Designing a minibinder for the ubiquitin-like domain of DDI1 homolog 2

The binder covers a face of beta strands and adjoining loops on the ubiquitin-like domain of zebrafish (Danio rerio) protein DDI1 homolog 2. This surface has a hydrophobic middle and a polar, partly charged rim, and the 71-residue binder lays two helices across it. Nobody has measured binding here: every structure and outcome comes from a computer prediction.

Target sequence: MLLTVFCAPRDRSETTFALDVSPELELRDFLALCELESGIPAGEIQIIYAEQPLQDPTRALGNYGLKDGDVLVLRQAERLR

Starting binder: SPWDREVLSLLLRFRRHVEQELRELDEAARRAAGGGSPAEARRRERKVRRFVPARPKLPVLIERSERRVAQ

Folding the sequences together gives this model.
């Protein structure tokens, strides 16, 4: 399925990129792909879908209800301790 | 809630980004006056296509987010 990601970094311009992924791909692996595309460390990435953060790293994207053509927001989280 | 306000802010930034990018692409196409190189035209079309999924979804997402902030 093809997903469009709006990338909102803390310290640079917003960008948009696309990822074509299996619905069976787990969130943790999706975050790794987002890191490759954005340069933002996966540990600082928060994915927002339908006003909710995706929080379970082992959950498949399709189980969050993501479908072909969906849009996501990549937020760079503030520093974690 | 602070989270609902942050989500709304991000969606508004996304809309502004998409509108800005599409406006700039439209201006570039007009300046080419239909005489620009085919390679440049294909690049512009590809960039426009990147925003196709967002255009119908963003208004819905923003409206929902505005409702959540107002509650």
């Amino acid at each position: 399925m093809l997903l469009t990601v709006f990338c909102a970094p803390r310290d640079r311009s917003e960008t948009t990129f696309a990822l074509d992924v299996s619905p069976e791909l787990e969130l943790r692996d999706f975050l790794a792909l987002c890191e490759l595309e954005s340069g933002i460390p996966a540990g600082e990435i928060q994915i927002i879908y339908a006003e909710q953060p995706l929080q379970d790293p082992t959950r498949a994207l399709g189980n969050y209800g993501l479908k072909d053509g969906d849009v996501l927001v990549l937020r760079q989280a503030e520093r974690l301790r | 809630s602070p989270w609902d306000r942050e989500v709304l802010s991000l969606l508004l930034r996304f809309r502004r980004h998409v509108e800005q990018e599409l406006r700039e692409l439209d201006e570039a196409a007009r300046r080419a006056a239909g005489g620009g190189s085919p390679a440049e035209a294909r690049r512009r079309e590809r960039k426009v296509r990147r925003f196709v999924p967002a255009r119908p979804k963003l208004p819905v997402l923003i409206e929902r987010s505005e409702r959540r902030v107002a509650q």

The hydrophobic middle includes the target's Phe6, Ile48, Val71 and Val73, with Glu14, Glu51, Asp70 and Arg75 around it. Each candidate alters the binder and is compared with the current lead, initially the starting design.

Problem: What follows from changing leucine 11 to valine and leucine 61 to isoleucine?

Solution: Predicted binding is sharply reduced, and no reliable complex emerges. Leu11, in the first helix, only grazes target Val73, and Leu61, in the second, grazes target Glu51. Such light contacts do not explain the loss, though both replacements branch near the backbone and may suit a helix less well.

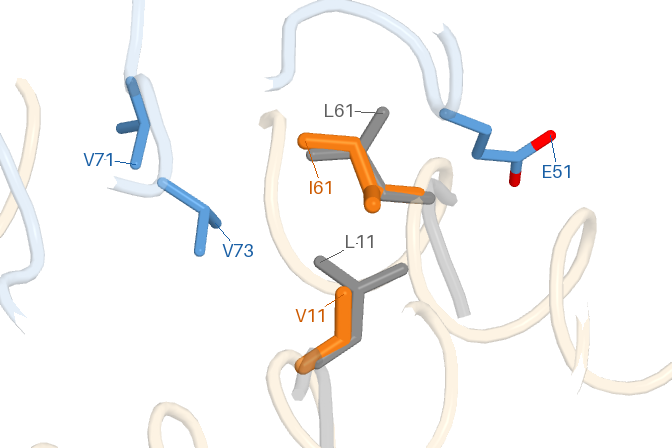
Leucine 11 to valine and leucine 61 to isoleucine near target Glu51, Val71 and Val73, with old side chains gray, new ones orange and target residues blue. These views use one predicted model apiece and draw its polar contacts as dashes; the description keeps to bonds found in a majority of the models.

Problem: How does the binder fare with leucine 10 to aspartate, arginine 13 to glutamine and leucine 61 to methionine?

Solution: It is far inferior by the score, and its placement is uncertain. In the lead, Leu10 rests on target Val73 and Arg75, while Arg13 lies against target Phe6 and forms a salt bridge with Glu14. Putting a charge on the hydrophobic patch and removing that bridge could both be costly.

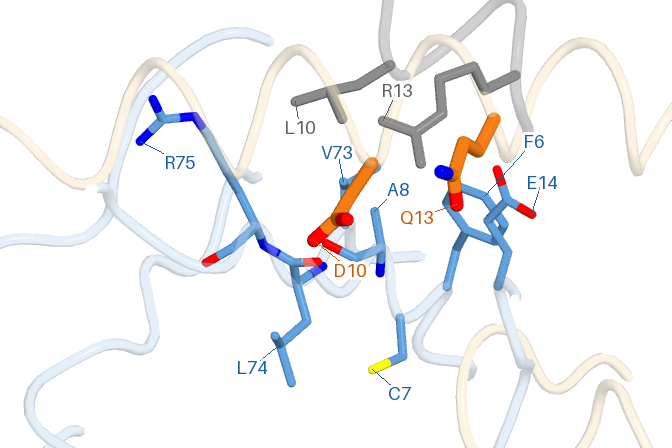
Leucine 10 to aspartate and arginine 13 to glutamine, overlaid on the earlier pose near target Phe6, Glu14, Val73 and Arg75.

Problem: What happens with glutamate 6 to phenylalanine and leucine 10 to tyrosine?

Solution: The modelled interface deteriorates badly, leaving no dependable pose. Phenylalanine cannot keep Glu6's salt bridge with target Arg75, and tyrosine may be too bulky for Leu10's place against target Val73.

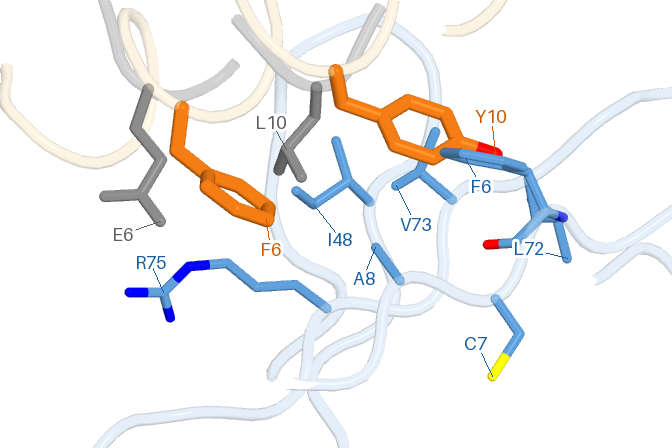
Glutamate 6 to phenylalanine and leucine 10 to tyrosine, overlaid on the earlier pose near target Val73 and Arg75.

Problem: What is the effect of histidine 17 to threonine, glutamine 20 to arginine and lysine 47 to alanine?

Solution: Predicted binding is improved, and this candidate becomes the current lead. His17 touches target Phe6 and Thr15, whereas the smaller threonine touches only Phe6. Positions 20 and 47 make no steady contact before or after. On the second helix, Arg50 gains a backbone hydrogen bond with target Thr4 and contact with Phe17. The binder may settle differently, but no single change can take the credit.

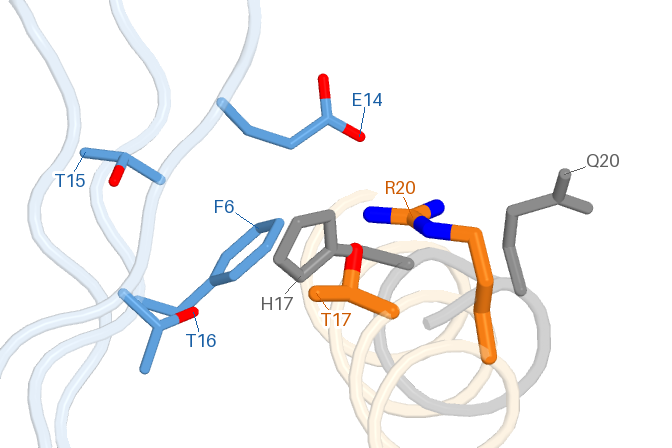
Histidine 17 to threonine and glutamine 20 to arginine beside target Phe6, Glu14, Thr15 and Thr16.

Problem: What comes of valine 7 to lysine, arginine 13 to lysine and arginine 50 to leucine?

Solution: This candidate is expected to be a much weaker binder. Lys7 adds a hydrogen bond to the backbone of target Glu51, but the binder's Trp3 loses its own, and Arg64 loses its salt bridge there. Lys13 stays on target Phe6 without bridging to Glu14. Leu50 reaches target Ala18 but drops the bond with Thr4. The polar losses plausibly outweigh the gains.

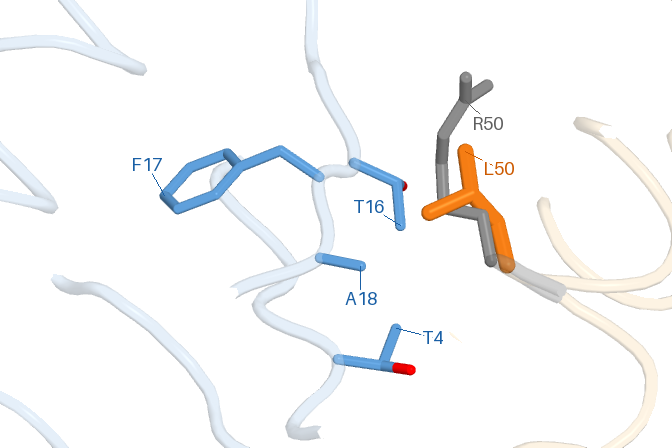
Arginine 50 to leucine beside target Thr4, Thr16, Phe17 and Ala18.

Problem: How does proline 53 to threonine perform alone?

Solution: The modelled interaction gets weaker. Both side chains sit against Gly69 in a target loop, and the binder's Arg13 even gains packing with target Glu14, so the contacts leave the decline unexplained.

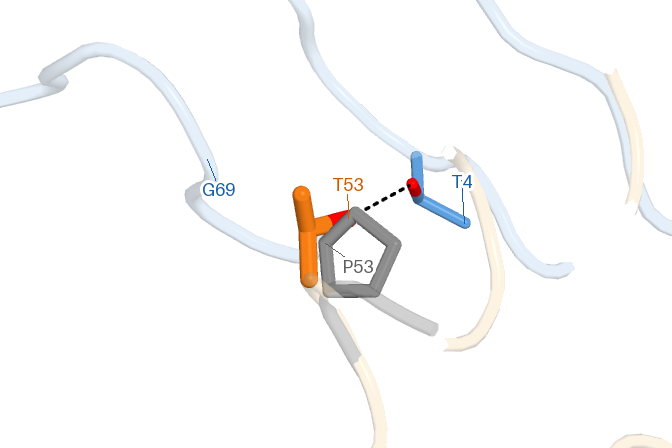
Proline 53 to threonine near target Thr4 and Gly69.

Problem: What about phenylalanine 51 to methionine with arginine 64 to leucine?

Solution: The pair is inferior by the score. Methionine keeps the contact with target Thr16. Leu64, however, scarcely reaches target Glu51, where arginine both packs and pairs charges. The binder's Arg68 and Ser65 pick up polar contacts with that glutamate, apparently without making up the difference.

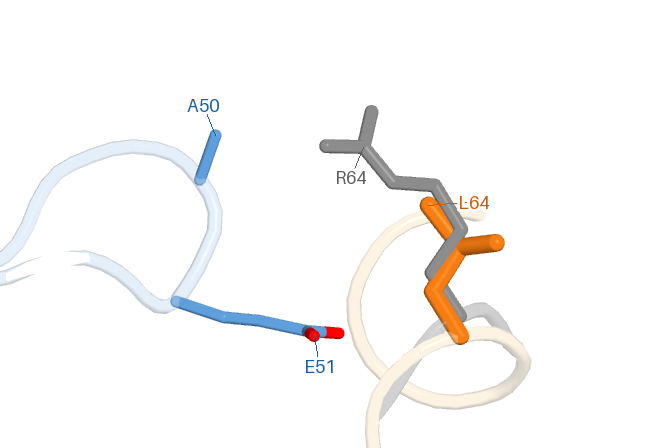
Arginine 64 to leucine beside target Ala50 and Glu51.

Problem: What do threonine 17 to asparagine and arginine 50 to phenylalanine do?

Solution: Predicted binding falls steeply. Asn17 still touches target Phe6. Phe50 lies on target Phe17 and Ala18 but gives up Thr16 and the bond with Thr4, while the binder's Pro53 leaves target Gly69. A rigid ring may fit this strand edge less well than a flexible arginine.

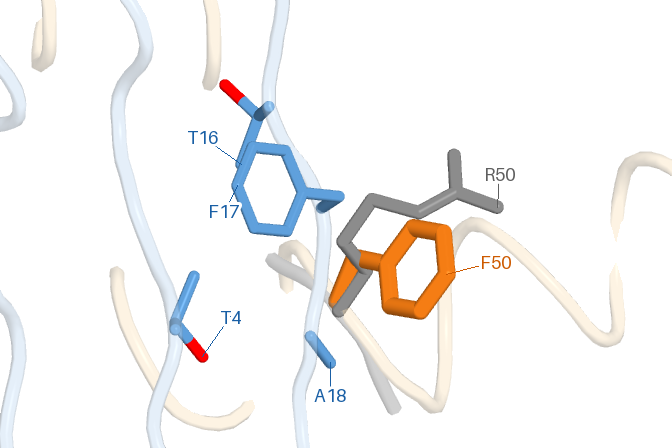
Arginine 50 to phenylalanine beside target Thr4, Thr16, Phe17 and Ala18.

Problem: What is the result of alanine 54 to phenylalanine?

Solution: The candidate is far inferior by the score, with no trustworthy placement. Ala54 only brushes target Val71. Because this change comes alone, it suggests there is too little room for a ring between the second helix and the sheet.

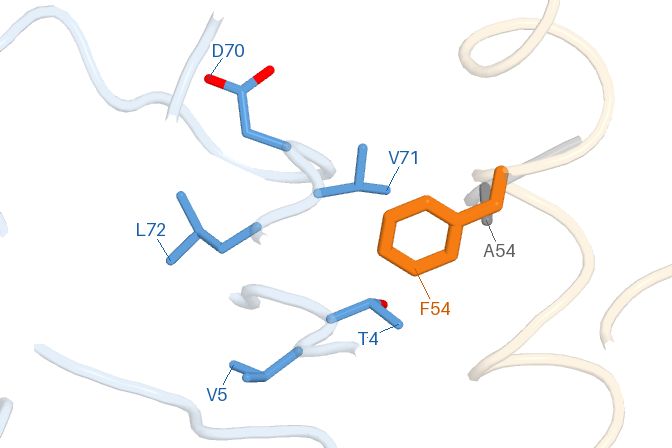
Alanine 54 to phenylalanine, overlaid on the earlier pose near target Thr4, Asp70 and Val71.

Problem: How do arginine 13 to glutamine, phenylalanine 14 to methionine and arginine 50 to methionine fare?

Solution: Predicted binding is greatly reduced, and the pose is unresolved. The changes remove the charge facing target Glu14, the ring covering target Phe6 and Val71, and the arginine lying along target Thr16 and Phe17. Any of these could matter.

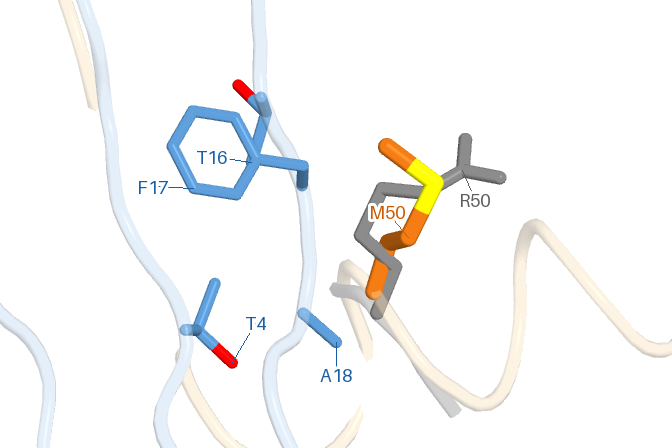
Arginine 50 to methionine near target Thr4, Thr16, Phe17 and Ala18.

Problem: What follows from valine 60 to proline?

Solution: The modelled interface improves, making this the current lead. Neither residue makes steady contact with the target. The binder's Phe14 gains target Thr4, while its Thr17 eases off Phe6. Proline often bends a helix, so the benefit may come indirectly from reshaping the second one.

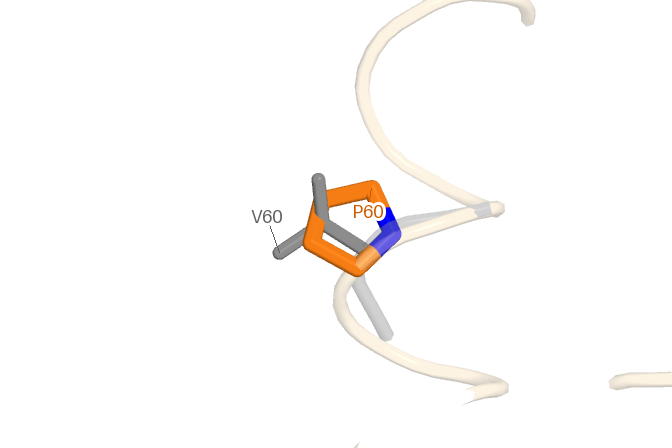
Valine 60 to proline, with no target residue close enough to draw.

Problem: What happens with valine 7 to methionine, threonine 17 to glutamine and arginine 49 to glutamate?

Solution: A weaker binder is expected. Position 7 trades target Glu51 for Ile48. Gln17 presses on target Phe6 and hydrogen-bonds to Thr16, both of which threonine only skims. Position 49 remains marginal, although its new negative charge may be unwelcome near target Asp20. The added contacts bring no net gain.

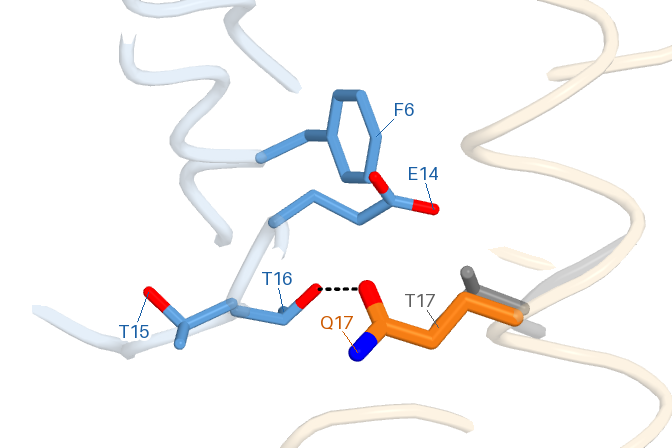
Threonine 17 to glutamine beside target Phe6, Glu14, Thr15 and Thr16.

Problem: What is the effect of arginine 50 to valine with phenylalanine 51 to leucine?

Solution: Predicted binding is reduced. Leu51 keeps the contact with target Thr16. Val50 touches target Thr16 and Ala18 but loses Phe17 and the bond with Thr4. The binder's Phe14 and Pro53 also lose contacts, while Val7, Arg13 and Thr17 gain some. Once again, a nonpolar residue at 50 accompanies a decline.

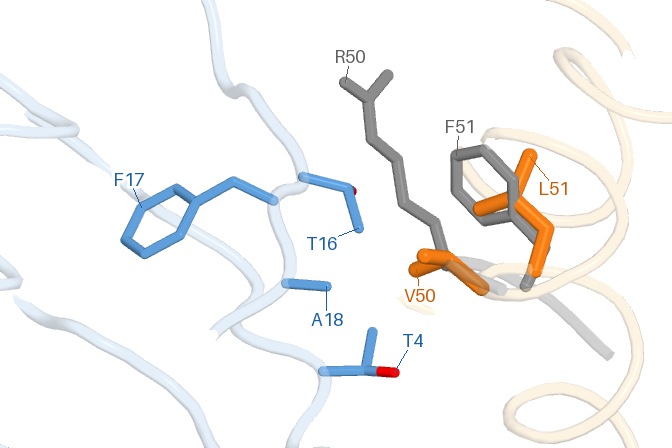
Arginine 50 to valine and phenylalanine 51 to leucine beside target Thr4, Thr16, Phe17 and Ala18.

Problem: And phenylalanine 51 to leucine with proline 53 to threonine?

Solution: The modelled interaction gets much stronger, and this becomes the current lead. Leu51 stays on target Thr16, while Thr53 draws back from target Gly69. Along the first helix, Arg13, Phe14 and Thr17 gain packing on target Glu14, Val73 and Phe6 respectively, perhaps reflecting a better seat on the hydrophobic middle. Phe14 leaves target Thr4, and Arg50 loses its bond there, so that bond appears dispensable. Both changes have appeared in inferior candidates, so their value seems to depend on context.

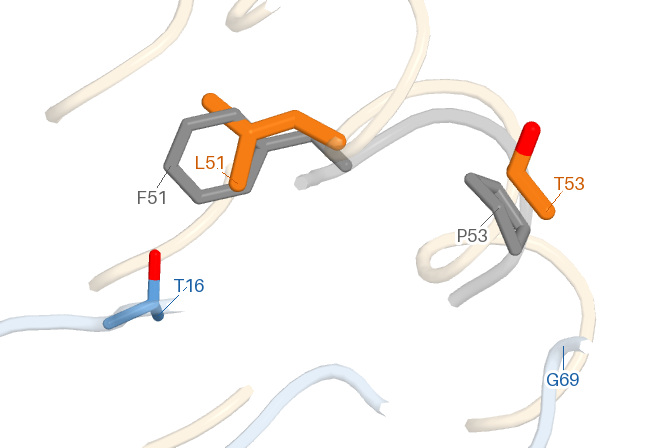
Phenylalanine 51 to leucine and proline 53 to threonine near target Thr16 and Gly69.

Problem: What does arginine 68 to aspartate do?

Solution: Predicted binding is essentially unchanged, and the lead stays. A salt bridge with target Glu51 gives way to like charges close together, and the binder's Asp4 also nears that glutamate. Ser65 gains a backbone hydrogen bond with it, which may compensate, and solvent may soften the repulsion at this helix end.

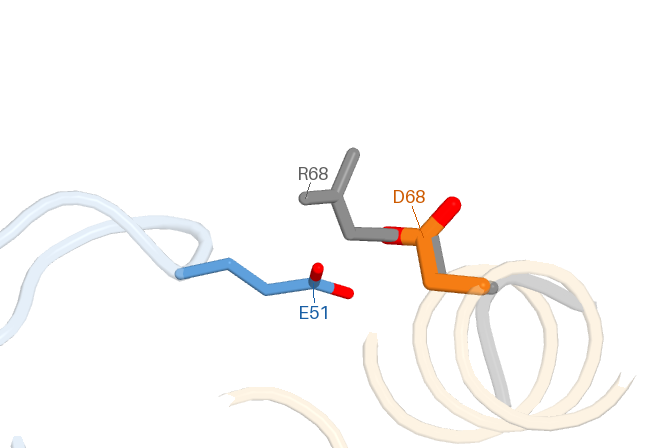
Arginine 68 to aspartate beside target Glu51.

Problem: What comes of leucine 10 to arginine, leucine 11 to methionine and glutamate 21 to phenylalanine?

Solution: The modelled interface deteriorates severely, with no convincing pose. Arg10 would bring positive charge against target Val73 and Arg75, where leucine fits. Phe21 cannot reproduce glutamate's hydrogen bonds to target Thr15 and Thr16. Leu11 has little contact to lose, but its part cannot be separated.

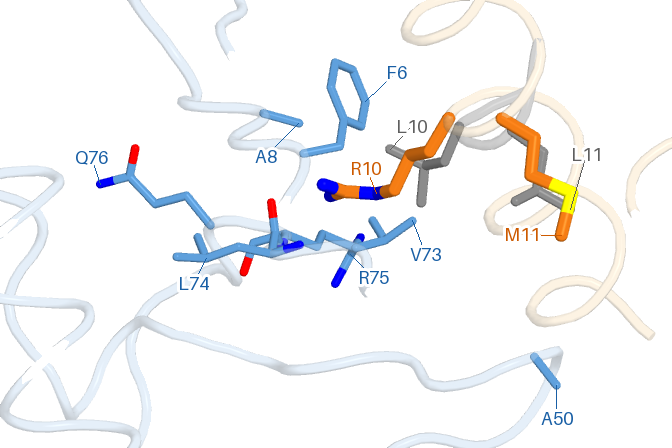
Leucine 10 to arginine and leucine 11 to methionine, overlaid on the earlier pose near target Phe6, Val73 and Arg75.

Problem: How do glutamate 6 to aspartate and lysine 57 to serine perform?

Solution: The candidate is about level by the score and is not carried forward. Asp6 preserves the salt bridge with target Arg75. Ser57 still touches target Val71 but loses lysine's bridge to Asp70, which suggests that this pairing contributes little.

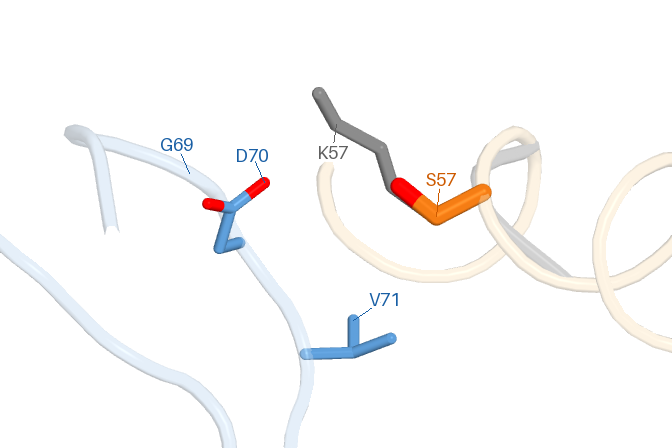
Lysine 57 to serine beside target Gly69, Asp70 and Val71.

Problem: What happens with glutamate 21 to glutamine, arginine 64 to methionine and arginine 68 to glutamate?

Solution: Predicted binding is much reduced. Gln21 keeps a hydrogen bond to target Thr16 but loses those to Thr15 and the Thr16 backbone. The binder's Thr17 leaves target Thr15, and Arg20 loses a bond to the backbone of target Glu14. Met64 shifts onto target Ala50, and with Glu68 no salt bridge to target Glu51 remains. Since losing Arg68 alone is tolerated, positions 21 and 64 are the likelier causes.

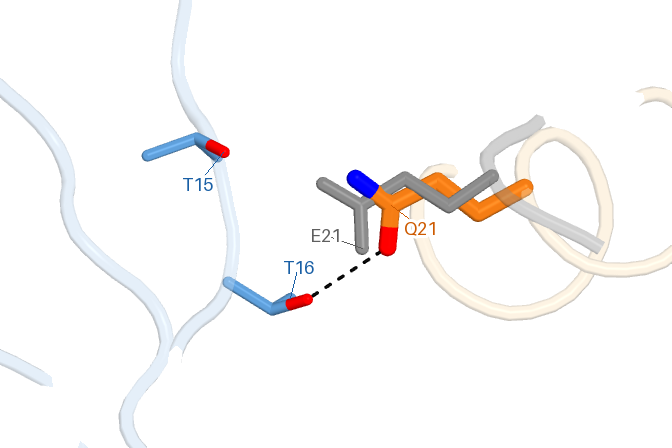
Glutamate 21 to glutamine beside target Thr15 and Thr16.

The best design carries histidine 17 to threonine, glutamine 20 to arginine, lysine 47 to alanine, phenylalanine 51 to leucine, proline 53 to threonine and valine 60 to proline. It is far superior to the start by the score, and its interface is predicted with confidence.

Final binder: SPWDREVLSLLLRFRRTVERELRELDEAARRAAGGGSPAEARRRERAVRRLVTARPKLPPLIERSERRVAQ

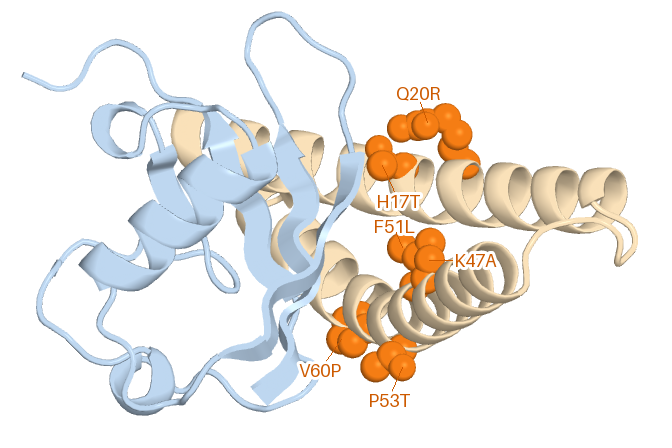
The final complex, with the target pale blue, the binder pale orange and side chains that differ from the start as orange spheres.

The predictions favor hydrophobic cover for the middle of this target: binder Leu10 on Val73, Phe14 across Phe6, Val71 and Val73, and Trp3, never varied, on Gln46, Ile48 and the target's Pro53. At the rim they favor an acid at binder position 6 for Arg75, arginines at 13 and 64 for Glu14 and Glu51, and Glu21 and Arg50 to hydrogen-bond along the strand holding Thr16. The binder's Thr17 and Pro60 belong in this design, as does the pairing of Leu51 with Thr53, while the salt bridges from Lys57 and Arg68 each look optional.

They disfavor a large ring at binder position 54 and, judging from combined changes, a charge or ring at 10, nonpolar residues at 50 or 64, and loss of the acid at 21.